Client: What surface of the target does this binder cover?

Consultant: A largely nonpolar patch of helix, strand and loop on an ABM domain-containing protein from Actinomycetota, with charged residues at one edge. All structures and outcomes here are computed predictions about the interface, not measurements.

Client: The target sequence is MAEQAASERAVNDIELAIVTMRFDAADAAALLAVLAKYVVLTRMEQGCRNIDLCASVTHPGRYLLIQKWASGEAQRAHFDSAGMVEMATACTGLLAAPPDIDLWDGPSAHDLR

The starting 65-residue minibinder is MTKREELREEIRAAKEAGNDFLVRMLLYRYFRVAESEEQIQEVYDFAREEGLDVSGILPFVLRIM

Structure prediction before any mutation:
């Protein structure tokens, strides 16, 4: 298969999977509490290399999660996890819009300090 | 009730609650628990019947689009 014949380019073979999630709050204080709990718990998961919660300095109530996973499979397992579903459930009524979620290949990425 | 039936009901409930983020994550899980091409097709059929957009999910589930 062409996509797997190249093998080194398949998403499921990326060495460091980076996920970004951008949230726009309808209730910023409540959302922040939900996301902060999610960050603490997610850092303890197998395969999580790092996760940061960032607050936008130019757009009040906008938050960014940057997640780094040891593999594409670790990222996929996390998205399937009870922790993800619990966080998404806790966001009921707290968001102005669905979050913008994207997946990145980061062959030279470094942890933020 | 089965895991897959539970997921469908959870997705409908999330949709009724207006929590599109949760709908997206539950659809992700519904794709991930599928064990055959037939079960994958069932997820597509369910999403179509419910008027749900799966296009933003597929790159995360199926590493090859």
């Amino acid at each position: 298969m062409a996509e797997q014949a190249a093998s080194e380019r398949a998403v499921n073979d990326i060495e460091l999977a980076i996920v970004t999630m951008r949230f726009d709050a309808a209730d910023a204080a409540a959302l922040l509490a939900v996301l902060a709990k999610y960050v603490v718990l997610t850092r303890m998961e197998q395969g999580c290399r790092n996760i940061d919660l960032c607050a936008s300095v130019t757009h009040p109530g906008r938050y960014l999660l940057i997640q780094k996973w040891a593999s594409g499979e670790a990222q996929r397992a996390h998205f399937d996890s009870a922790g993800m579903v619990e966080m998404a459930t806790a966001c009921t009524g707290l968001l102005a819009a669905p979050p913008d979620i994207d997946l990145w290949d980061g062959p030279s990425a470094h942890d933020l300090r | 009730m089965t895991k897959r039936e539970e997921l469908r009901e959870e997705i409908r409930a999330a949709k009724e609650a207006g929590n599109d983020f949760l709908v997206r994550m539950l659809l992700y899980r519904y794709f991930r628990v599928a064990e055959s091409e037939e079960q994958i097709q069932e997820v597509y059929d369910f999403a179509r019947e419910e008027g749900l957009d799966v296009s933003g999910i597929l790159p995360f589930v199926l590493r090859i689009m």

Each round mutates the best design so far, the parent. Does leucine 26 to glutamate weaken predicted binding?

Consultant: Yes, it is predicted weaker. The binder's Leu26 rests on target Val85, and with glutamate no reliable complex emerges. A charge probably suits that nonpolar spot poorly.

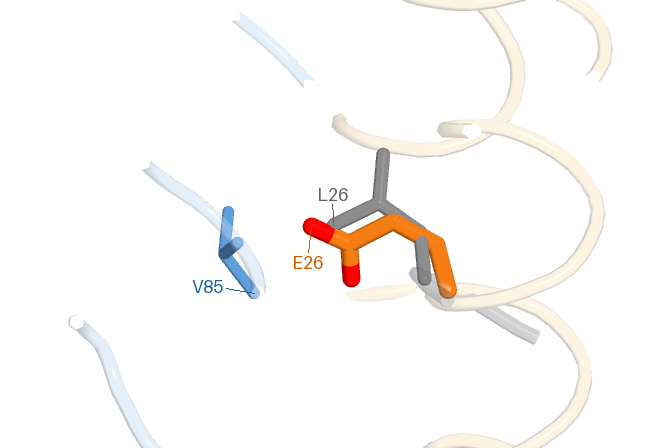
Leucine 26 to glutamate near Val85, with the old side chain gray, the new one orange and target residues blue. The close-ups each come from a single predicted structure, whose polar contacts are dashed; only those that persist from model to model count as bonds in the text.

Client: Is asparagine 19 to aspartate beneficial, detrimental or neutral?

Consultant: Strongly detrimental, as modelled. The binder's loop residue Asn19 hydrogen-bonds to target Thr92 and the Ala88 backbone. Aspartate leaves the binding arrangement uncertain, perhaps because it cannot donate hydrogen bonds as the amide does.

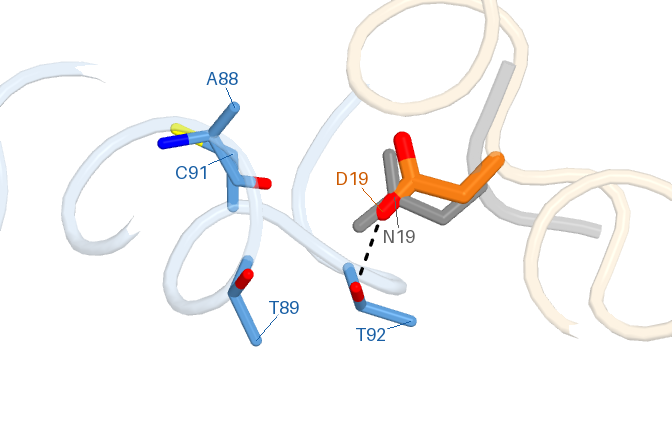
Asparagine 19 to aspartate beside target Ala88 and Thr92.

Client: Does isoleucine 64 to glutamate sacrifice binding strength?

Consultant: No, predicted strength is preserved. Ile64, in the binder's fourth helix, has no consistent partner. Glutamate forms a salt bridge with target Arg76 but also nears Glu73, so attraction and repulsion may cancel. The parent stays.

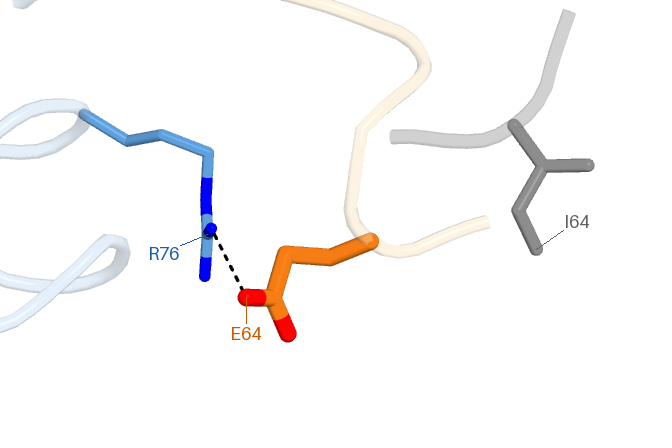
Isoleucine 64 to glutamate near target Arg76, with the old binder superimposed on the new pose.

Client: Would glutamate 50 to glutamine with arginine 63 to lysine be an upgrade?

Consultant: Yes, a predicted upgrade, and the new parent. Binder position 50 stays off the target. Arg63 lies against target Asn12 and near the like-charged Arg76, which lysine only grazes. That may ease repulsion, but neither mutation is tested alone.

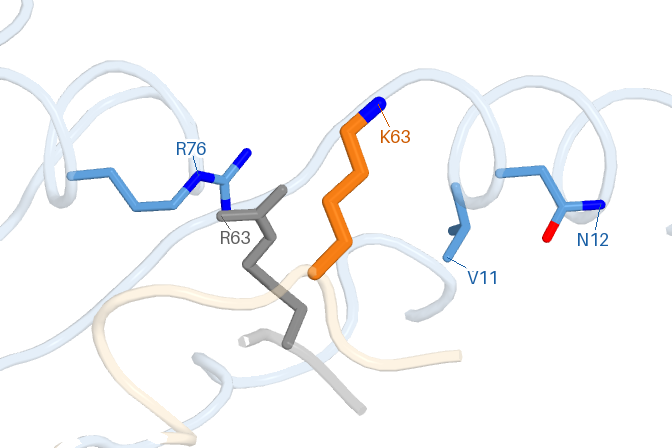
Arginine 63 to lysine near target Asn12 and Arg76.

Client: True or false: the glutamate 10 to alanine variant binds less tightly than the parent.

Consultant: False; predicted binding is roughly equal. Neither side chain reaches the target from the binder's first helix, and the mutation is not kept.

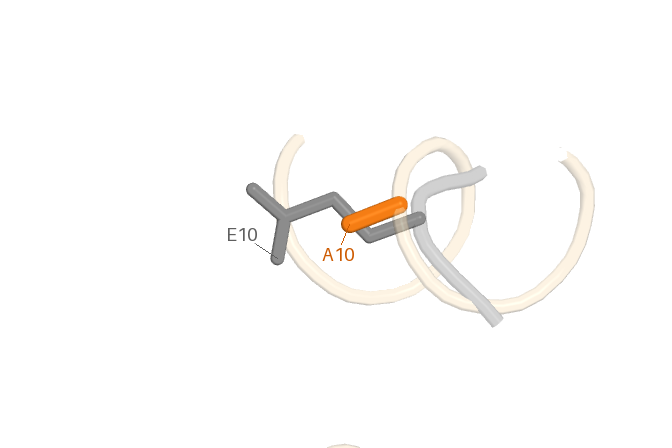
Glutamate 10 to alanine, with no target residue close enough to draw.

Client: Should valine 54 to asparagine with proline 59 to aspartate leave binding intact, or change it?

Consultant: Change it, much for the better in the prediction, so both carry forward. Neither new residue holds the target, though the old Pro59 brushes its Leu103. Elsewhere, binder Ile64 gains Phe79 and Leu103, and Phe21 gains Met84, while Phe21 and Arg24 leave Ile101 and Phe60 leaves Phe79. The binder may settle differently, but direct contacts don't explain the gain.

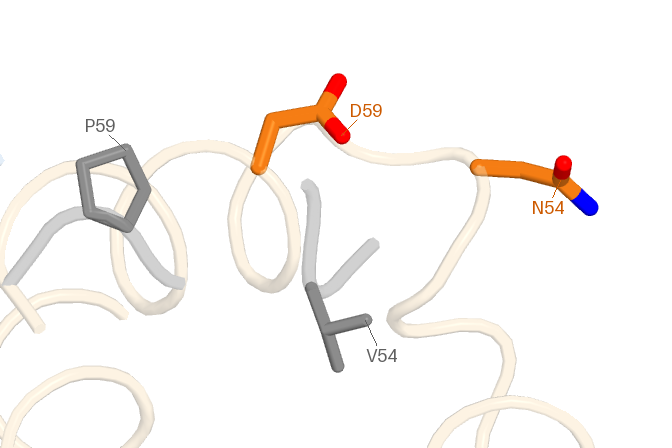
Proline 59 to aspartate and valine 54 to asparagine, with the old binder superimposed on the new pose and no target residue nearby.

Client: Do tyrosine 28 to phenylalanine and arginine 32 to lysine make a weaker binder?

Consultant: Yes, weaker as computed. Both sit in the binder's second helix. Phenylalanine still touches target Phe79 and Asp80 but lacks the hydroxyl that bonds to the Arg76 backbone. Lysine keeps the parent's salt bridge to Asp80 but loses contact with Arg76. Either loss could matter.

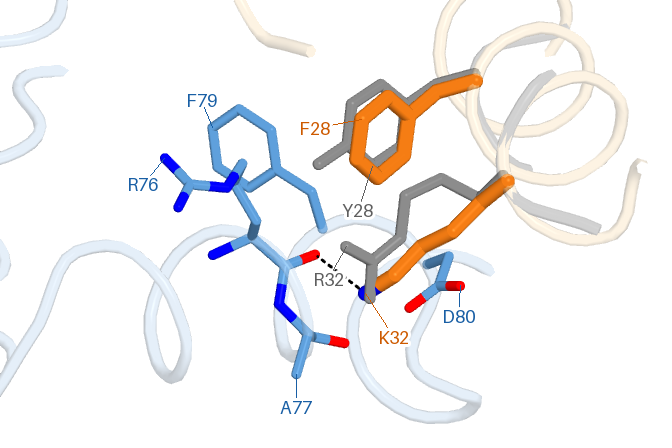
Arginine 32 to lysine and tyrosine 28 to phenylalanine beside target Arg76, Phe79 and Asp80.

Client: Which label fits leucine 22 to tyrosine with arginine 32 to histidine?

Consultant: Detrimental by a wide predicted margin, with no trustworthy placement on the target. Tyrosine may crowd the target's Ala88 and Thr89, where Leu22 sits, and the shorter, mostly neutral histidine is unlikely to replace the Asp80 salt bridge.

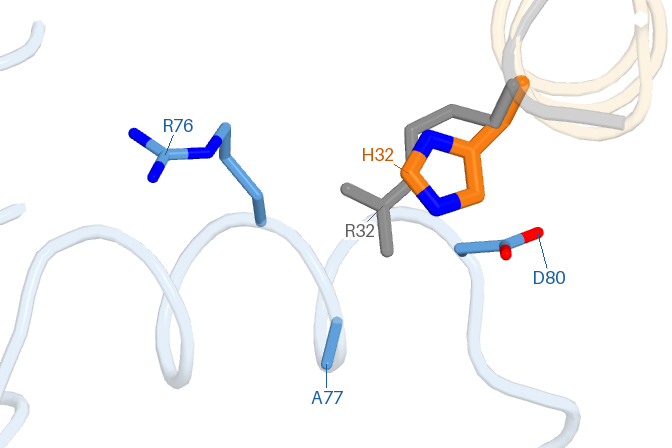
Arginine 32 to histidine near target Arg76 and Asp80, with the variant superimposed on the earlier pose.

Client: Do phenylalanine 21 to alanine and tyrosine 28 to arginine cost binding strength?

Consultant: Yes, a great deal of predicted strength, and the complex becomes uncertain. The binder's Phe21 fills a hydrophobic pocket including target Phe23, Met87, Leu95 and Pro99. Alanine would leave it largely empty, while arginine would bring positive charge near target Arg76. Their effects can't be separated.

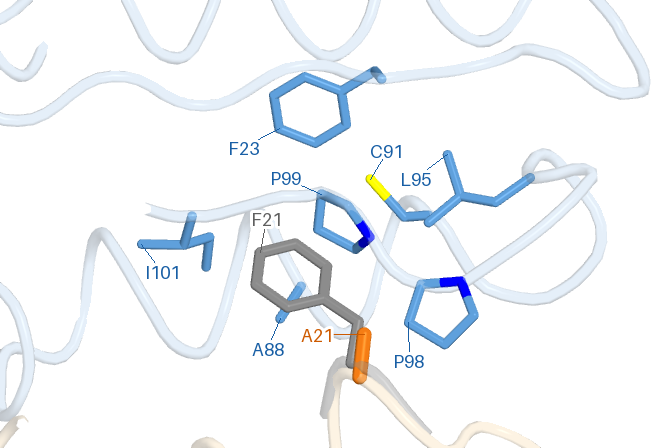
Phenylalanine 21 to alanine among target Phe23, Leu95 and Pro99, with the variant superimposed on the earlier pose.

Client: Suppose we swap leucine 22 to alanine and methionine 25 to tyrosine. An upgrade?

Consultant: No, a large predicted downgrade. Alanine keeps target Ala88 but loses Thr89. Tyrosine retains methionine's partners, Phe79 and Met84, and adds Val85, Ala88 and a hydrogen bond to the Phe79 backbone. Yet binder Phe21 loses Phe23 and Met84, and Leu26 loses Val85, suggesting the new contacts disturb the neighbors' fit.

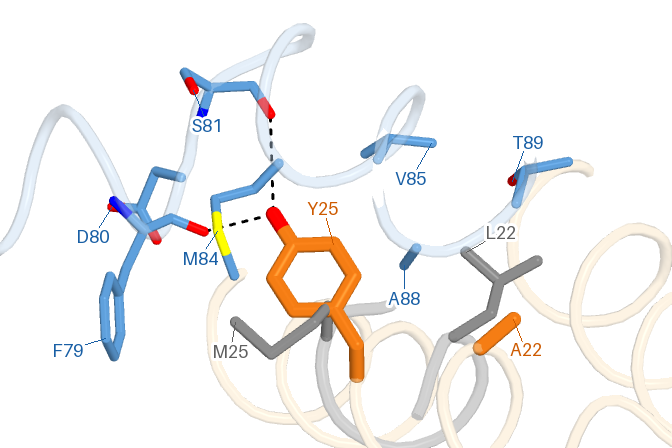
Methionine 25 to tyrosine and leucine 22 to alanine near target Phe79, Met84, Ala88 and Thr89.

Client: True or false: arginine 24 to phenylalanine with arginine 32 to leucine loosens binding.

Consultant: True, and sharply so in the prediction. Phenylalanine trades a hydrogen bond to the target's Pro99 backbone for contact with Ile101. Leucine still touches target Asp80 but cannot form the salt bridge, one plausible cause.

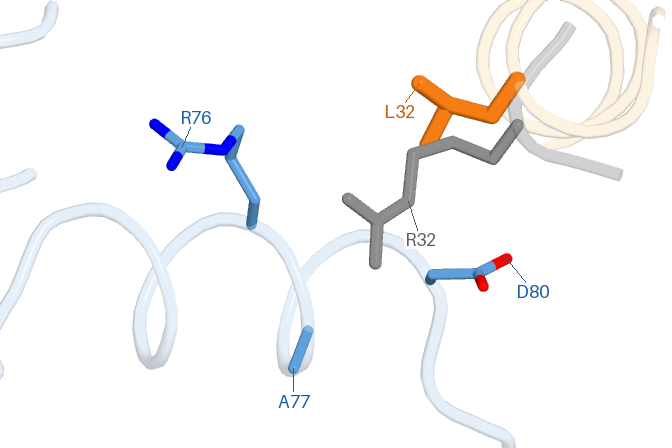
Arginine 32 to leucine near target Arg76 and Asp80.

Client: Should I expect arginine 24 to isoleucine to change binding?

Consultant: Yes, for the better as modelled, making it the new parent. Isoleucine only skims target Pro98. The hydrogen bond to Pro99 disappears, as does binder Tyr28's to Arg76, so neither seems essential. The contacts don't account for the improvement.

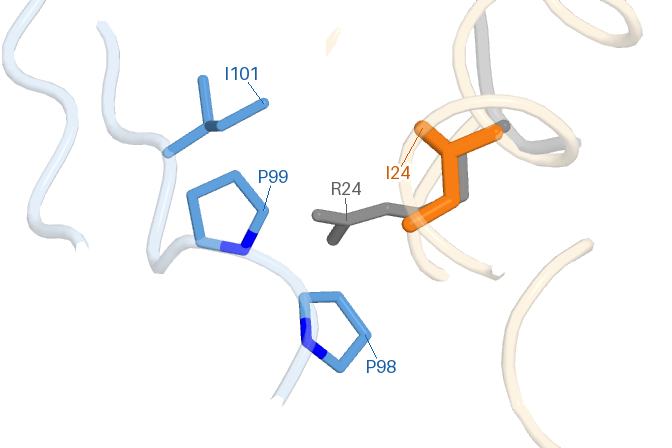
Arginine 24 to isoleucine beside target Pro98, Pro99 and Ile101.

Client: Does asparagine 19 to threonine weaken the binder?

Consultant: Yes, it is expected to bind more weakly. Threonine still touches target Thr92 but loses the hydrogen bonds to it and to Ala88. Together with the aspartate result, this suggests the site wants asparagine's reach and neutral amide.

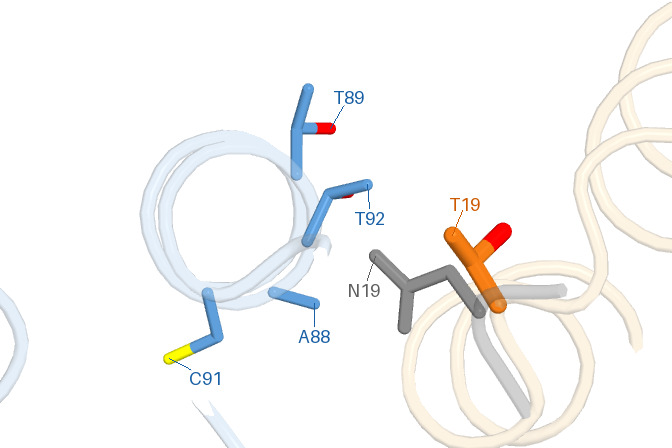
Asparagine 19 to threonine beside target Ala88 and Thr92.

Client: How would you label arginine 32 to proline?

Consultant: Severely detrimental, by prediction. Contact with target Arg76 and the Asp80 salt bridge both vanish, and binder Arg29 loses its bond to the Ser81 backbone. Proline may also distort the helix.

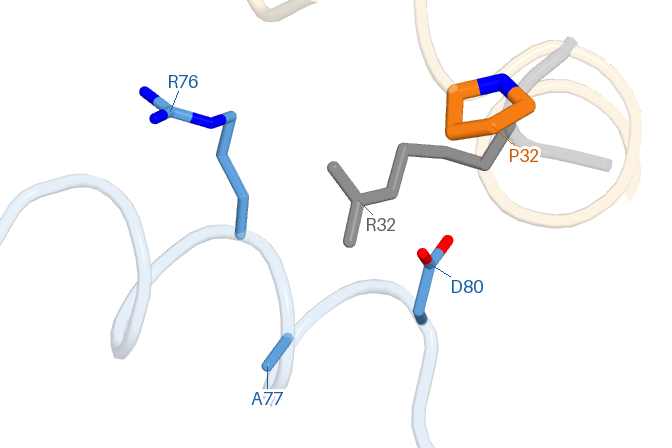
Arginine 32 to proline near target Arg76 and Asp80.

Client: Do alanine 17 to glycine and arginine 29 to lysine sacrifice strength?

Consultant: No, computed strength holds, though the parent stays. Glycine gives up a marginal touch on target Thr92. Lysine still lies against Asp80, without arginine's salt bridge or its bonds to the Asp80 and Ser81 backbone. Those seem dispensable here, perhaps because binder Arg32 also pairs with Asp80.

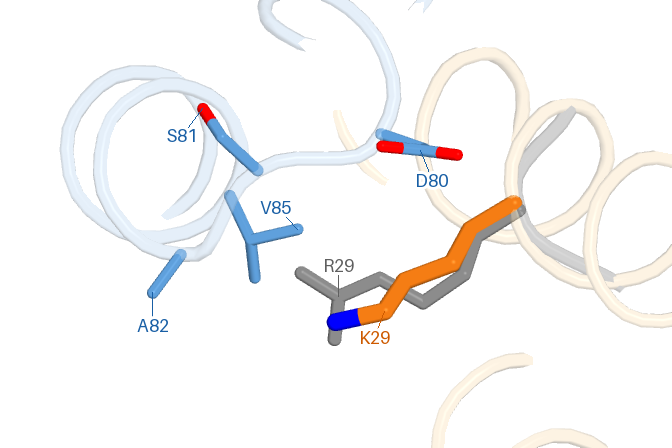
Arginine 29 to lysine near target Asp80 and Ser81.

Client: Would methionine 25 to tyrosine with isoleucine 64 to leucine be an upgrade?

Consultant: No, a steep predicted downgrade, with no dependable bound structure. In the parent both binder residues touch target Phe79. Tyrosine 25 again accompanies a large loss, hinting that it is too bulky, although it never appears alone.

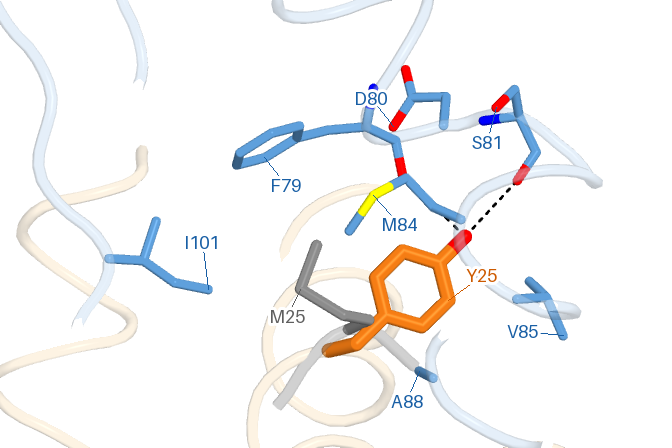
Methionine 25 to tyrosine near target Phe79 and Met84.

Client: True or false: leucine 26 to isoleucine with phenylalanine 60 to tyrosine binds less tightly than the parent.

Consultant: True, as predicted. Isoleucine loses target Val85. Tyrosine stays against Ile101 and adds hydrogen bonds to the Pro99 and Ile101 backbone, but binder Asp20 loses Pro98 and Arg29 loses its salt bridge. The new bonds apparently don't compensate.

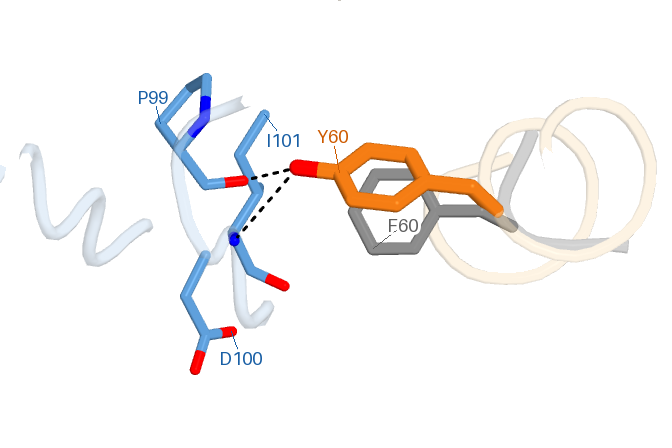
Phenylalanine 60 to tyrosine beside target Pro99 and Ile101.

Client: Which design comes out best?

Consultant: The parent carrying Ile24, Gln50, Asn54, Asp59 and Lys63. It has a confidently modelled interface and far better predicted binding than the start.

Its sequence is MTKREELREEIRAAKEAGNDFLVIMLLYRYFRVAESEEQIQEVYDFAREQGLDNSGILDFVLKIM

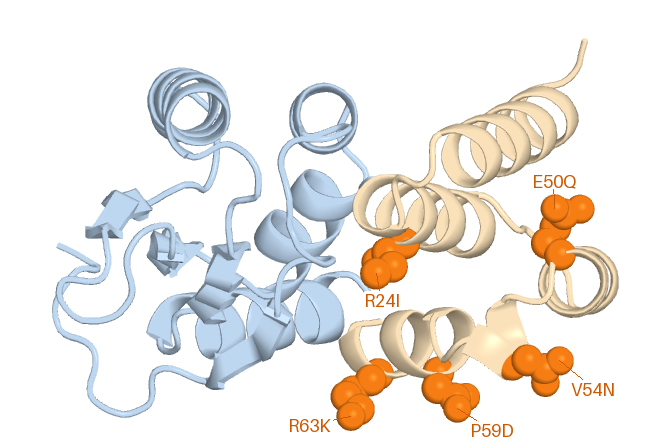
The final complex, with the target pale blue, the binder pale orange and side chains that differ from the start as orange spheres.

Client: What does this target want from a binder?

Consultant: The predictions favor a hydrophobic center on the second helix: Phe21 in the target's pocket, Leu22 on Ala88 and Thr89, flexible Met25 on Phe79 and Met84, and Leu26 on Val85. Around it, they favor the binder's Asn19 amide bonding to Ala88 and Thr92, Tyr28 against Phe79, and Arg32 pairing with Asp80. Binder Phe60 and Ile64 add nonpolar contact with Ile101 and Phe79.

They disfavor negative charge at binder positions 19 and 26, threonine at 19 and proline at 32. With less certainty, since the mutations come in pairs, they also disfavor shrinking Phe21, resizing Leu22, enlarging Met25 or otherwise replacing Arg32. Extra hydrogen bonds are no guarantee of better predicted binding, while the gains come from mutations at or beyond the rim that leave the central side chains unchanged.